The binder covered a stretch of β-strands and neighbouring loops on a VCBS domain-containing protein from Betaproteobacteria, a surface rich in polar and charged side chains, with a small hydrophobic patch.

Target sequence: VITPHTQGDDKGQVKEDTVLSTQGKLDVSDADAGQAHFQTQSDTAGTYGKFSIDSDGHWRYDLNNNDPTIQALTEGETRTETFTVKSADGTTSTVTITIVGTNDTAVISTGAGQVKEDT

Starting nanobody: QVQLQESGGGSVQAGGSLRLSCVASGSTHKLSAMDWYRQAPGKQRELVAGIFGTDYTTYGDFVKGRFTISRDNAKNTVYLQMDSLKPEDTAVYYCAALRPTRGGEGYMYWGHGTQVTVSS

Backbone model:
């Protein structure tokens, strides 16, 4: 049986431009005889990013910050995607990633000419 | 609260090598992964390399085996060995660290960045 290491570790959230990666841990139990581990994934392609998981159940998602759909998201808009994980004996579960948009003009600290003077 | 200090940037000729270092200080016991990102003028910040879990690594597609991330957990330091550098690698390189979250909002700490310039 595959379970989140703590509640919510089967979910992650990233935010364009500011939180470009997220990670968590899944556990596997009842896979006696040396099957209490995960089939690894390295840079499994999603729609908006990529997903990796090691044999101990540590996973990460890395957002493609260059994705035009992601860059077009505004504050309050989201996208989701899911990734299937498998234990050594083929038991499956999912990790769900939420991608949150930002107002790309909300923080302008040093870039000359990036903000209109009369808006 | 975590502070990240990058070092090792500079100018090199194409084909050359650089080694970047990033030292984390502060409440580092809560960090779960350390990464390198880069940003060139007019481009979005993008992943270069990350190290997490039991030393599992990931790299940006453009790396193609030229860069190697490693870490020294006793020193809270992550390294990026950059070999076979190309002019396209010119960018500010940022160290980043992730705080573990439980399916909620993630949080990333960012360093100030170190400039890497590769001339042809």
């Amino acid at each position: 049986v595959i379970t989140p290491h703590t509640q919510g570790d089967d979910k992650g959230q990233v935010k364009e431009d500011t939180v470009l990666s997220t990670q968590g841990k899944l556990d596997v139990s009842d896979a006696d005889a040396g099957q209490a581990h995960f089939q690894t994934q390295s840079d499994t392609a999603g729609t908006y990013g990529k997903f990796s998981i090691d044999s101990d159940g540590h996973w990460r998602y890395d957002l493609n910050n260059n994705d035009p759909t992601i860059q077009a998201l505004t504050e309050g808009e989201t996208r989701t995607e899911t990734f299937t994980v498998k234990s050594a004996d083929g038991t499956t579960s999912t990790v769900t990633i939420t991608i949150v948009g930002t107002n790309d003009t909300a923080v302008i600290s040093t870039g000359a000419g990036q903000v209109k003077e009369d808006t | 609260q975590v502070q990240l200090q990058e070092s090792g940037g500079g100018s090199v000729q194409a084909g050359g090598s650089l080694r970047l270092s990033c030292v984390a200080s502060g409440s580092t016991h809560k960090l779960s992964a350390m990464d390198w990102y880069r940003q060139a003028p007019g481009k979005q910040r993008e992943l270069v390399a990350g190290i997490f879990g039991t030393d599992y690594t990931t790299y940006g597609d453009f790396v193609k085996g030229r860069f190697t991330i490693s870490r020294d957990n006793a020193k809270n330091t992550v390294y990026l060995q950059m070999d076979s550098l190309k002019p396209e690698d010119t960018a500010v390189y940022y160290c980043a660290a992730l705080r573990p979250t439980r399916g909620g909002e993630g949080y990333m700490y960012w360093g100030h960045g170190t400039q890497v310039t590769v001339s042809s």

Numbering runs sequentially along each chain, not by an antibody scheme. Every structure and effect on binding here came from computation rather than experiment.

At the start, the nanobody's CDR2 lay against target Ser52, His58 and Arg60, while its CDR3 and framework covered target Thr18 through Gln23.

## Step 1: I51F, T58V, L98M

Binder Ile51 grazed target Arg60. Binder Thr58 rested on that arginine and hydrogen-bonded to target Asp43 and Lys50, while binder Leu98 covered target Ser21 through Gln23.

Computed binding went up, and all three substitutions were kept. Phe51 made backbone hydrogen bonds to target Gln23 and Arg60, Val58 retained only the packing, and Met98 matched leucine's contacts. Binder Asp61 gained a salt bridge with target Lys50. The new bonds may have outweighed those lost.

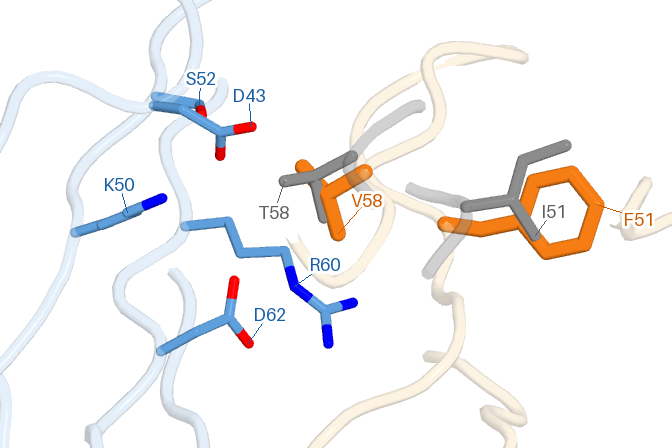
T58V and I51F near target Asp43, Lys50 and Arg60, with old side chains gray, new ones orange and target residues blue. Each close-up shows one of several predicted models, with close polar atoms joined by dashes; a bond that most other predictions lack is treated as absent in the text.

## Step 2: F52L, G53P, Y59F

Binder Phe52 lay across target Ser52, Ile53, His58 and Arg60. Binder Gly53 brushed target Asp54 and His58, and binder Tyr59 skimmed target Asp43.

The result was a predicted loss. Leu52 reached target His58 through Arg60 but left Ser52 and Ile53, while binder Pro53 met target His58. Leucine may cover these strands less well than a flat ring.

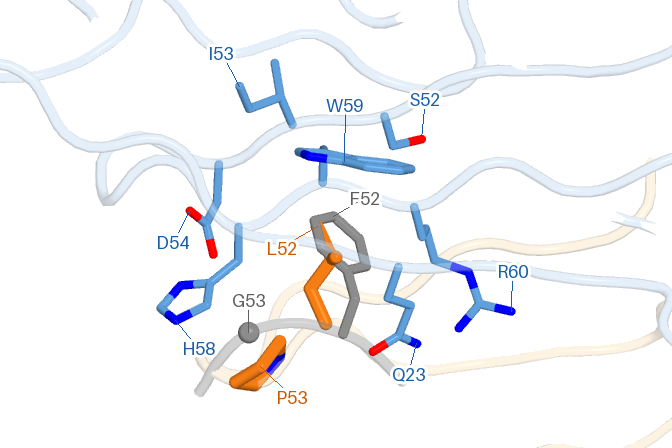
F52L and G53P near target Ser52, His58 and Arg60.

## Step 3: D35A, F52Y, Y56A

Binder Asp35 formed a salt bridge with target Arg60, binder Phe52 spanned the strands, and binder Tyr56 leaned on target Asp54.

Computed binding fell sharply, with no reliable placement for the nanobody. Removing a charge pair while altering two aromatic contacts probably cost too much.

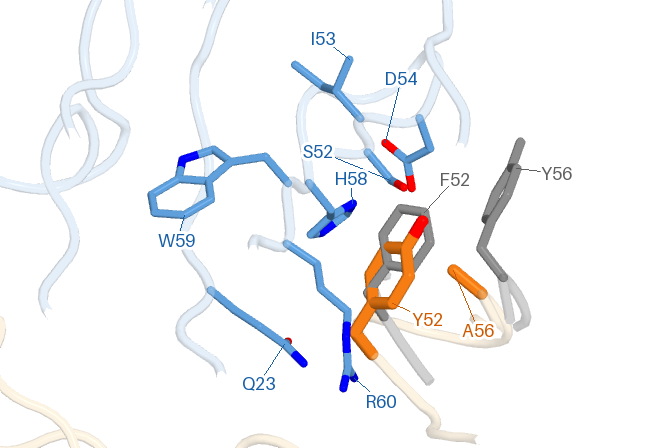
F52Y and Y56A, overlaid on the earlier pose, near target Asp54 and Arg60.

## Step 4: F52E, G53Y, E105S

Binder Phe52 and Gly53 faced target His58, while binder Glu105 scarcely reached target Gln13.

This was a far poorer predicted binder, with no dependable pose. Plausibly, glutamate could not replace the ring's packing and tyrosine crowded the glycine's site.

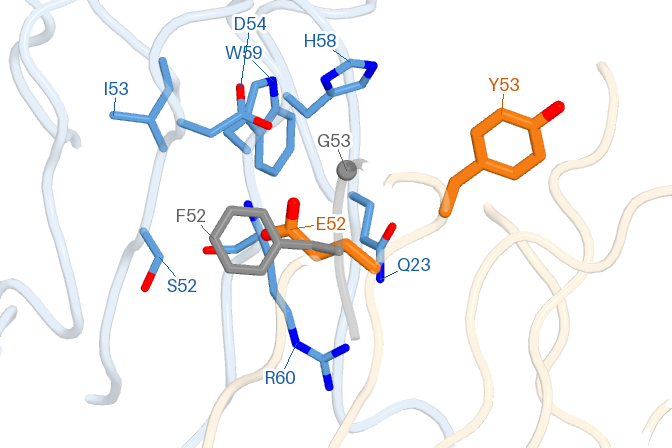
F52E and G53Y, overlaid on the earlier pose, near target Asp54 and His58.

## Step 5: T101K, G104V

In CDR3, Thr101 had no lasting partner, and Gly104 shared a backbone hydrogen bond with target Gln13.

The pair brought a predicted gain and was carried forward. Lys101 formed a salt bridge with target Asp9, touched Gly12 and hydrogen-bonded to the Gln23 backbone. Binder Val104 kept the backbone bond and added packing along target Lys11 through Gln13. Both apparently engaged underused surface, though their shares cannot be separated.

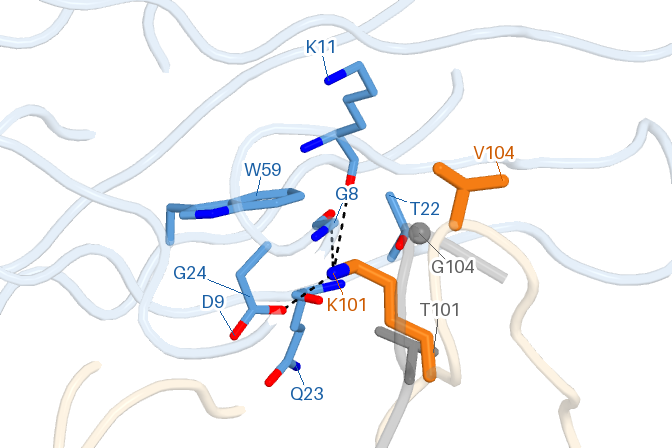
G104V and T101K near target Asp9, Lys11 and Gln23.

## Step 6: F52W, K101I, Y107H

Binder Phe52 now also touched target Asp54 and Trp59, binder Lys101 paired with target Asp9, and binder Tyr107 had no steady contact.

These substitutions were computed to be strongly unfavorable. Trp52 touched only target His58 through Arg60, binder Ile101 lost the salt bridge, and His107 stayed unengaged. The larger ring perhaps fitted poorly, compounding the missing charge.

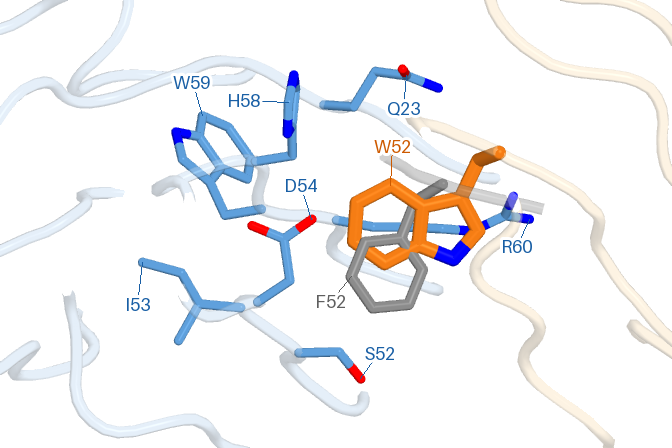
F52W near target His58, Trp59 and Arg60.

## Step 7: A33S, E105H, G106N

Binder Ala33, Glu105 and Gly106 only brushed target Gln23, Gln13 and Val19, respectively.

Computed binding was essentially unchanged, so the best design so far stood. Ser33 hydrogen-bonded to target Gln23, His105 to target Gln13, and Asn106 to target Ser21 and Thr22. Such bonds may only repay the cost of displacing water.

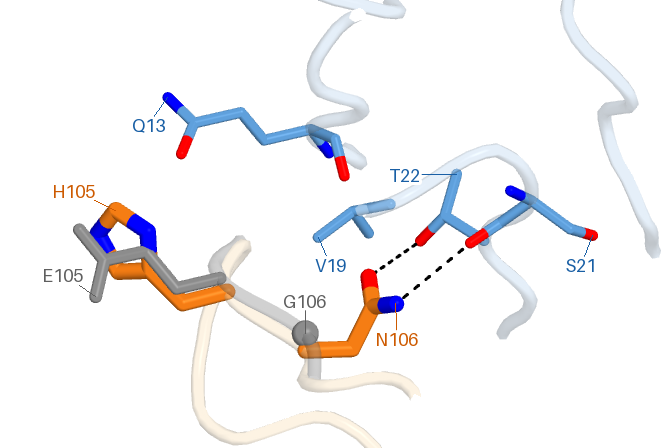
G106N and E105H near target Gln13, Ser21 and Thr22.

## Step 8: F51D, F52Y, Y109N

The backbone of binder Phe51 bonded to target Gln23 and Arg60. Binder Phe52 covered the strands, and Tyr109 lacked a stable partner.

A large predicted loss followed, leaving the pose uncertain. Making both phenylalanine sites more polar may have unsettled CDR2.

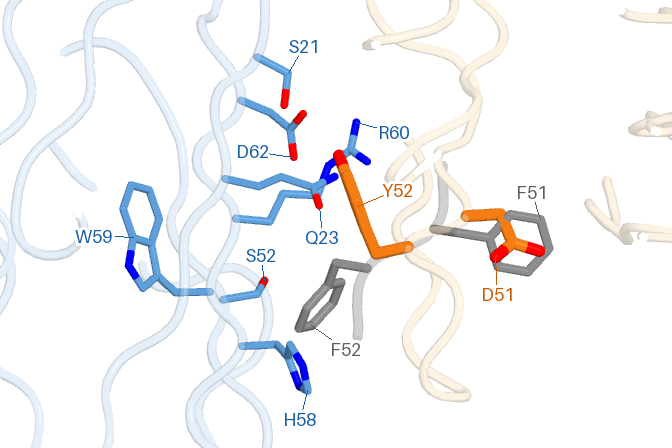
F52Y and F51D, overlaid on the earlier pose, near target Gln23 and Arg60.

## Step 9: F51Y, Y56P, Y107R

In the binder, Phe51 bonded through its backbone, Tyr56 rested against target Asp54, and Tyr107 was unengaged.

Computed binding went down. Tyr51 preserved the backbone bonds and Arg107 found no partner, but Pro56 hardly reached target Asp54. Lost packing or proline's rigidity could be responsible.

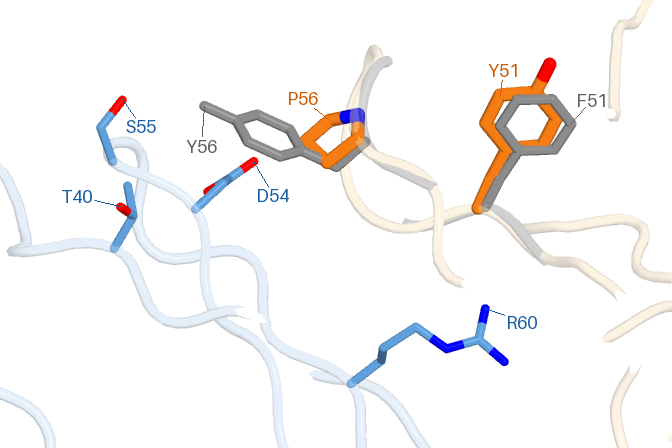
F51Y and Y56P near target Asp54 and Arg60.

## Step 10: G50V, V58E, M108W

Binder Gly50 grazed target Arg60, binder Val58 pressed against it, and binder Met108 covered target Val19 and Leu20.

The variant was a much poorer predicted binder and could not be placed reliably. Crowding around the arginine is one possibility, even with a complementary charge on offer.

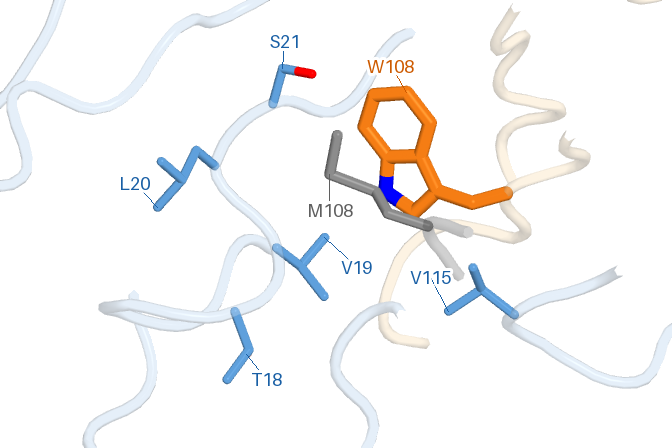
M108W near target Val19 and Leu20.

## Step 11: F52Q, G53L, M108H

Binder Phe52 and Gly53 sat by target His58, and binder Met108 lay on the hydrophobic patch at target Val19 and Leu20.

Computed binding dropped steeply, and no trustworthy pose emerged. Two nonpolar side chains had become polar, probably weakening separate parts of the interface together.

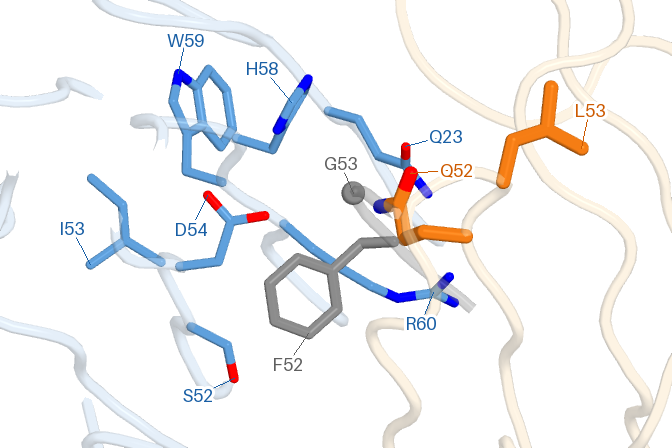
F52Q and G53L, overlaid on the earlier pose, near target His58 and Arg60.

## Step 12: G50Y, G53K, Y107K

Binder Gly50 skimmed target Arg60, binder Gly53 skimmed target Asp54 and His58, and binder Tyr107 held no steady contact.

The predicted loss was large, with the pose unresolved. Since none of the old residues made substantial contact, the glycines may matter for the room or backbone shape they allow.

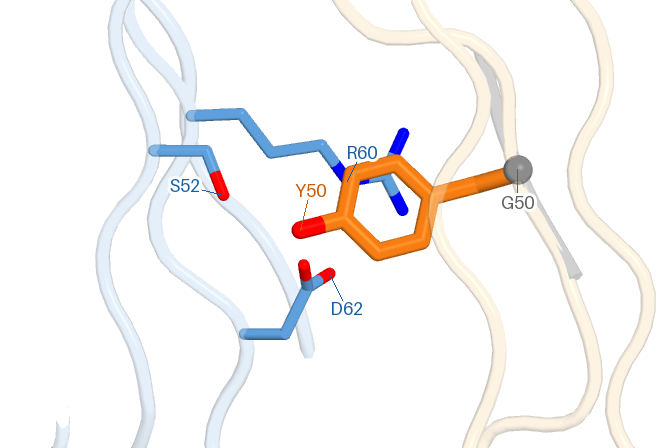
G50Y, overlaid on the earlier pose, near target Arg60 and Asp62.

## Step 13: S32T, F52N, K101Q

Binder Ser32 lightly touched target Gln23, while binder Phe52 spanned the strands and Lys101 paired with target Asp9.

This combination was computed to be highly unfavorable. Thr32 added nothing, Asn52 touched only target Arg60, and Gln101 had no steady partner. Binder Val104 also lost its hold on target Lys11 and Gln13, suggesting that CDR3 had loosened along with CDR2.

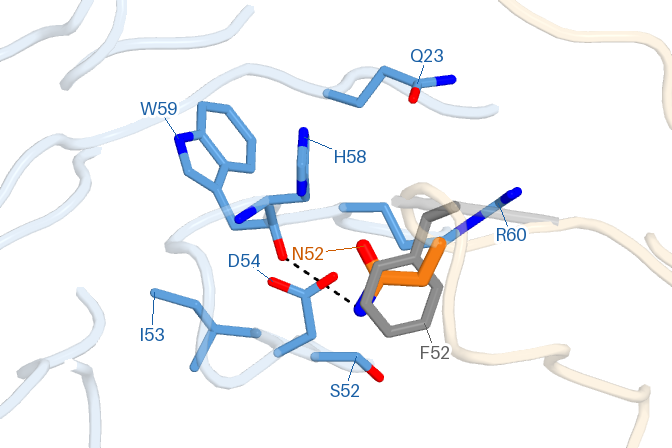
F52N near target Ser52, His58 and Arg60.

## Step 14: A33S, Y56H, Y59F

Binder Ala33 and Tyr59 made glancing contact with target Gln23 and Asp43, respectively, and binder Tyr56 lay against target Asp54.

Computed binding rose, making this the best design so far. Ser33 hydrogen-bonded to target Gln23, His56 kept the packing on target Asp54, and Phe59 remained peripheral. Binder Lys43 newly touched target Asn66. The serine's bond had also appeared in step 7 without a net gain, so the contacts do not single out a cause.

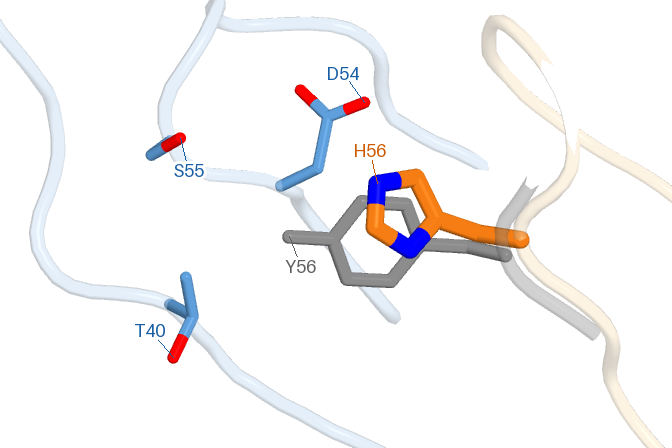
Y56H near target Thr40, Asp54 and Ser55.

## Step 15: D35F, G50A, F52V

All three binder residues met target Arg60: Asp35 by a salt bridge, Gly50 faintly and Phe52 by packing.

A heavy predicted loss resulted, without a credible pose. Depriving the arginine of both its countercharge and its neighbouring ring is a likely explanation.

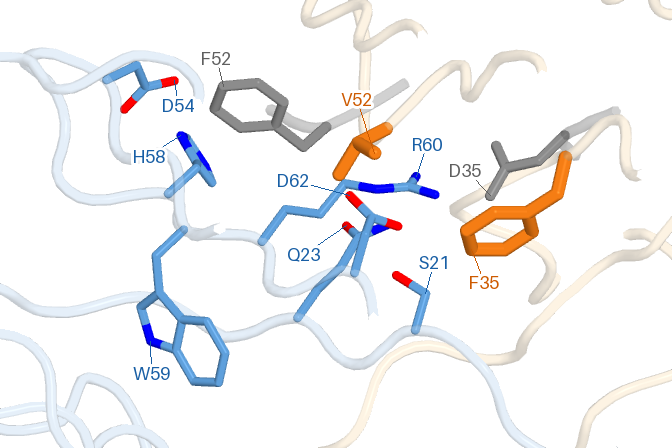
F52V and D35F, overlaid on the earlier pose, near target Arg60 and Asp62.

## Step 16: V104P, G106Y, M108W

Binder Val104 lay along target Lys11 through Gln13, binder Gly106 brushed target Gln13 and Val19, and binder Met108 covered the hydrophobic patch.

This was a poorer predicted binder, and its pose shifted. Pro104 lost steady contact, Tyr106 merely grazed target Gln23, and Trp108 exchanged target Leu20 for Ser21. Binder Lys101 also lost its salt bridge. Proline restricts the backbone and lacks an amide hydrogen, which, with the added bulk nearby, may have displaced CDR3.

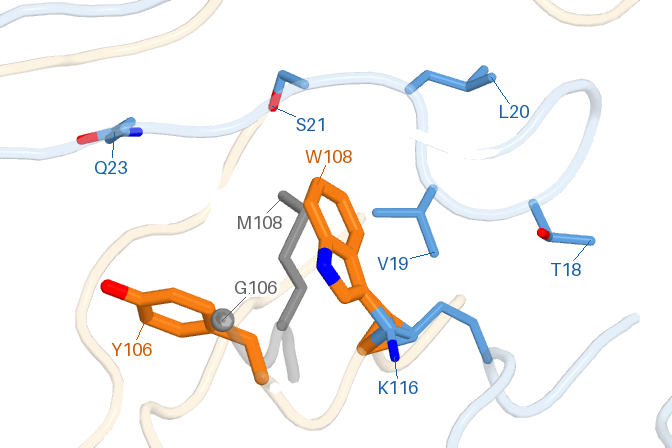
M108W and G106Y near target Val19, Ser21 and Gln23.

## Step 17: S33E, D35L, G53Y

Binder Ser33 bonded to target Gln23, binder Asp35 paired with target Arg60, and binder Gly53 sat near target Asp54 and His58.

Computed binding went far down, and the model gave no convincing arrangement. The missing salt bridge and bulk at the glycine site were plausible contributors.

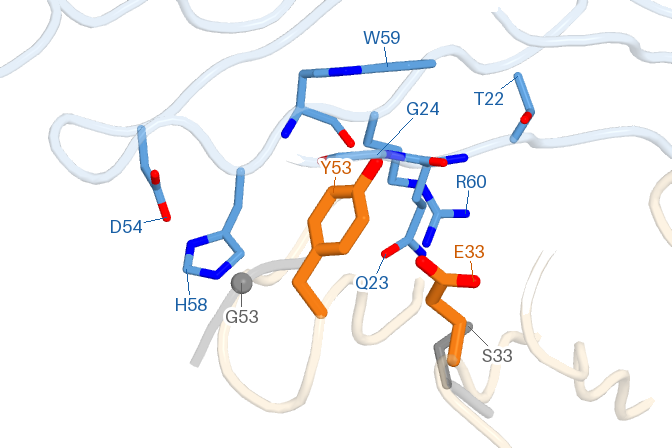
G53Y and S33E, overlaid on the earlier pose, near target Gln23 and Asp54.

## The final design

The best design overall came from step 14 and was a far better predicted binder than the start. It carried A33S, I51F, Y56H, T58V, Y59F, L98M, T101K and G104V.

Final sequence: QVQLQESGGGSVQAGGSLRLSCVASGSTHKLSSMDWYRQAPGKQRELVAGFFGTDHTVFGDFVKGRFTISRDNAKNTVYLQMDSLKPEDTAVYYCAAMRPKRGVEGYMYWGHGTQVTVSS

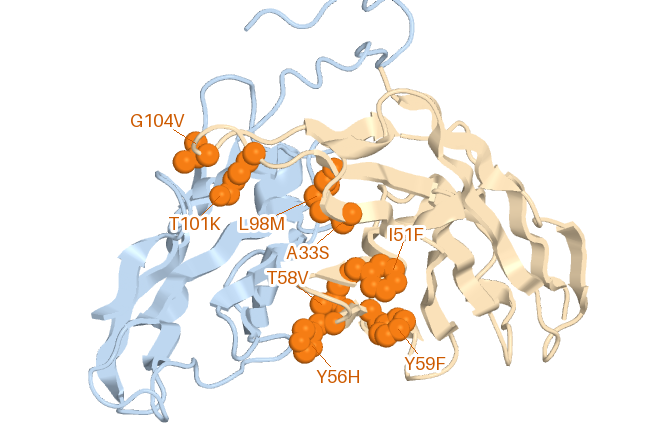
The final complex, with the target pale blue, the binder pale orange and changed side chains as orange spheres.

The predictions favored a binder that surrounds target Arg60, with an acidic Asp35 to pair with it, a compact Val58 against it and Phe52 across the adjoining strands. Every variant replacing Phe52 fared worse, even with another aromatic, although each carried other substitutions too. Nearby, the favored design had a small hydrogen-bonding residue at binder position 33 and rings at 51 and 56.

In CDR3, the predictions favored a positive Lys101 for target Asp9, a small hydrophobic Val104 with its backbone bonded to target Gln13, and a flexible, nonpolar Met108 over target Val19 and Leu20, supported by framework Tyr37 and Trp110.

They disfavored combinations that removed the charge at binder position 35 or 101, enlarged Gly50 or Gly53, put proline at 56 or 104, or placed a ring at 108. Extra hydrogen bonds alone did not ensure a predicted gain.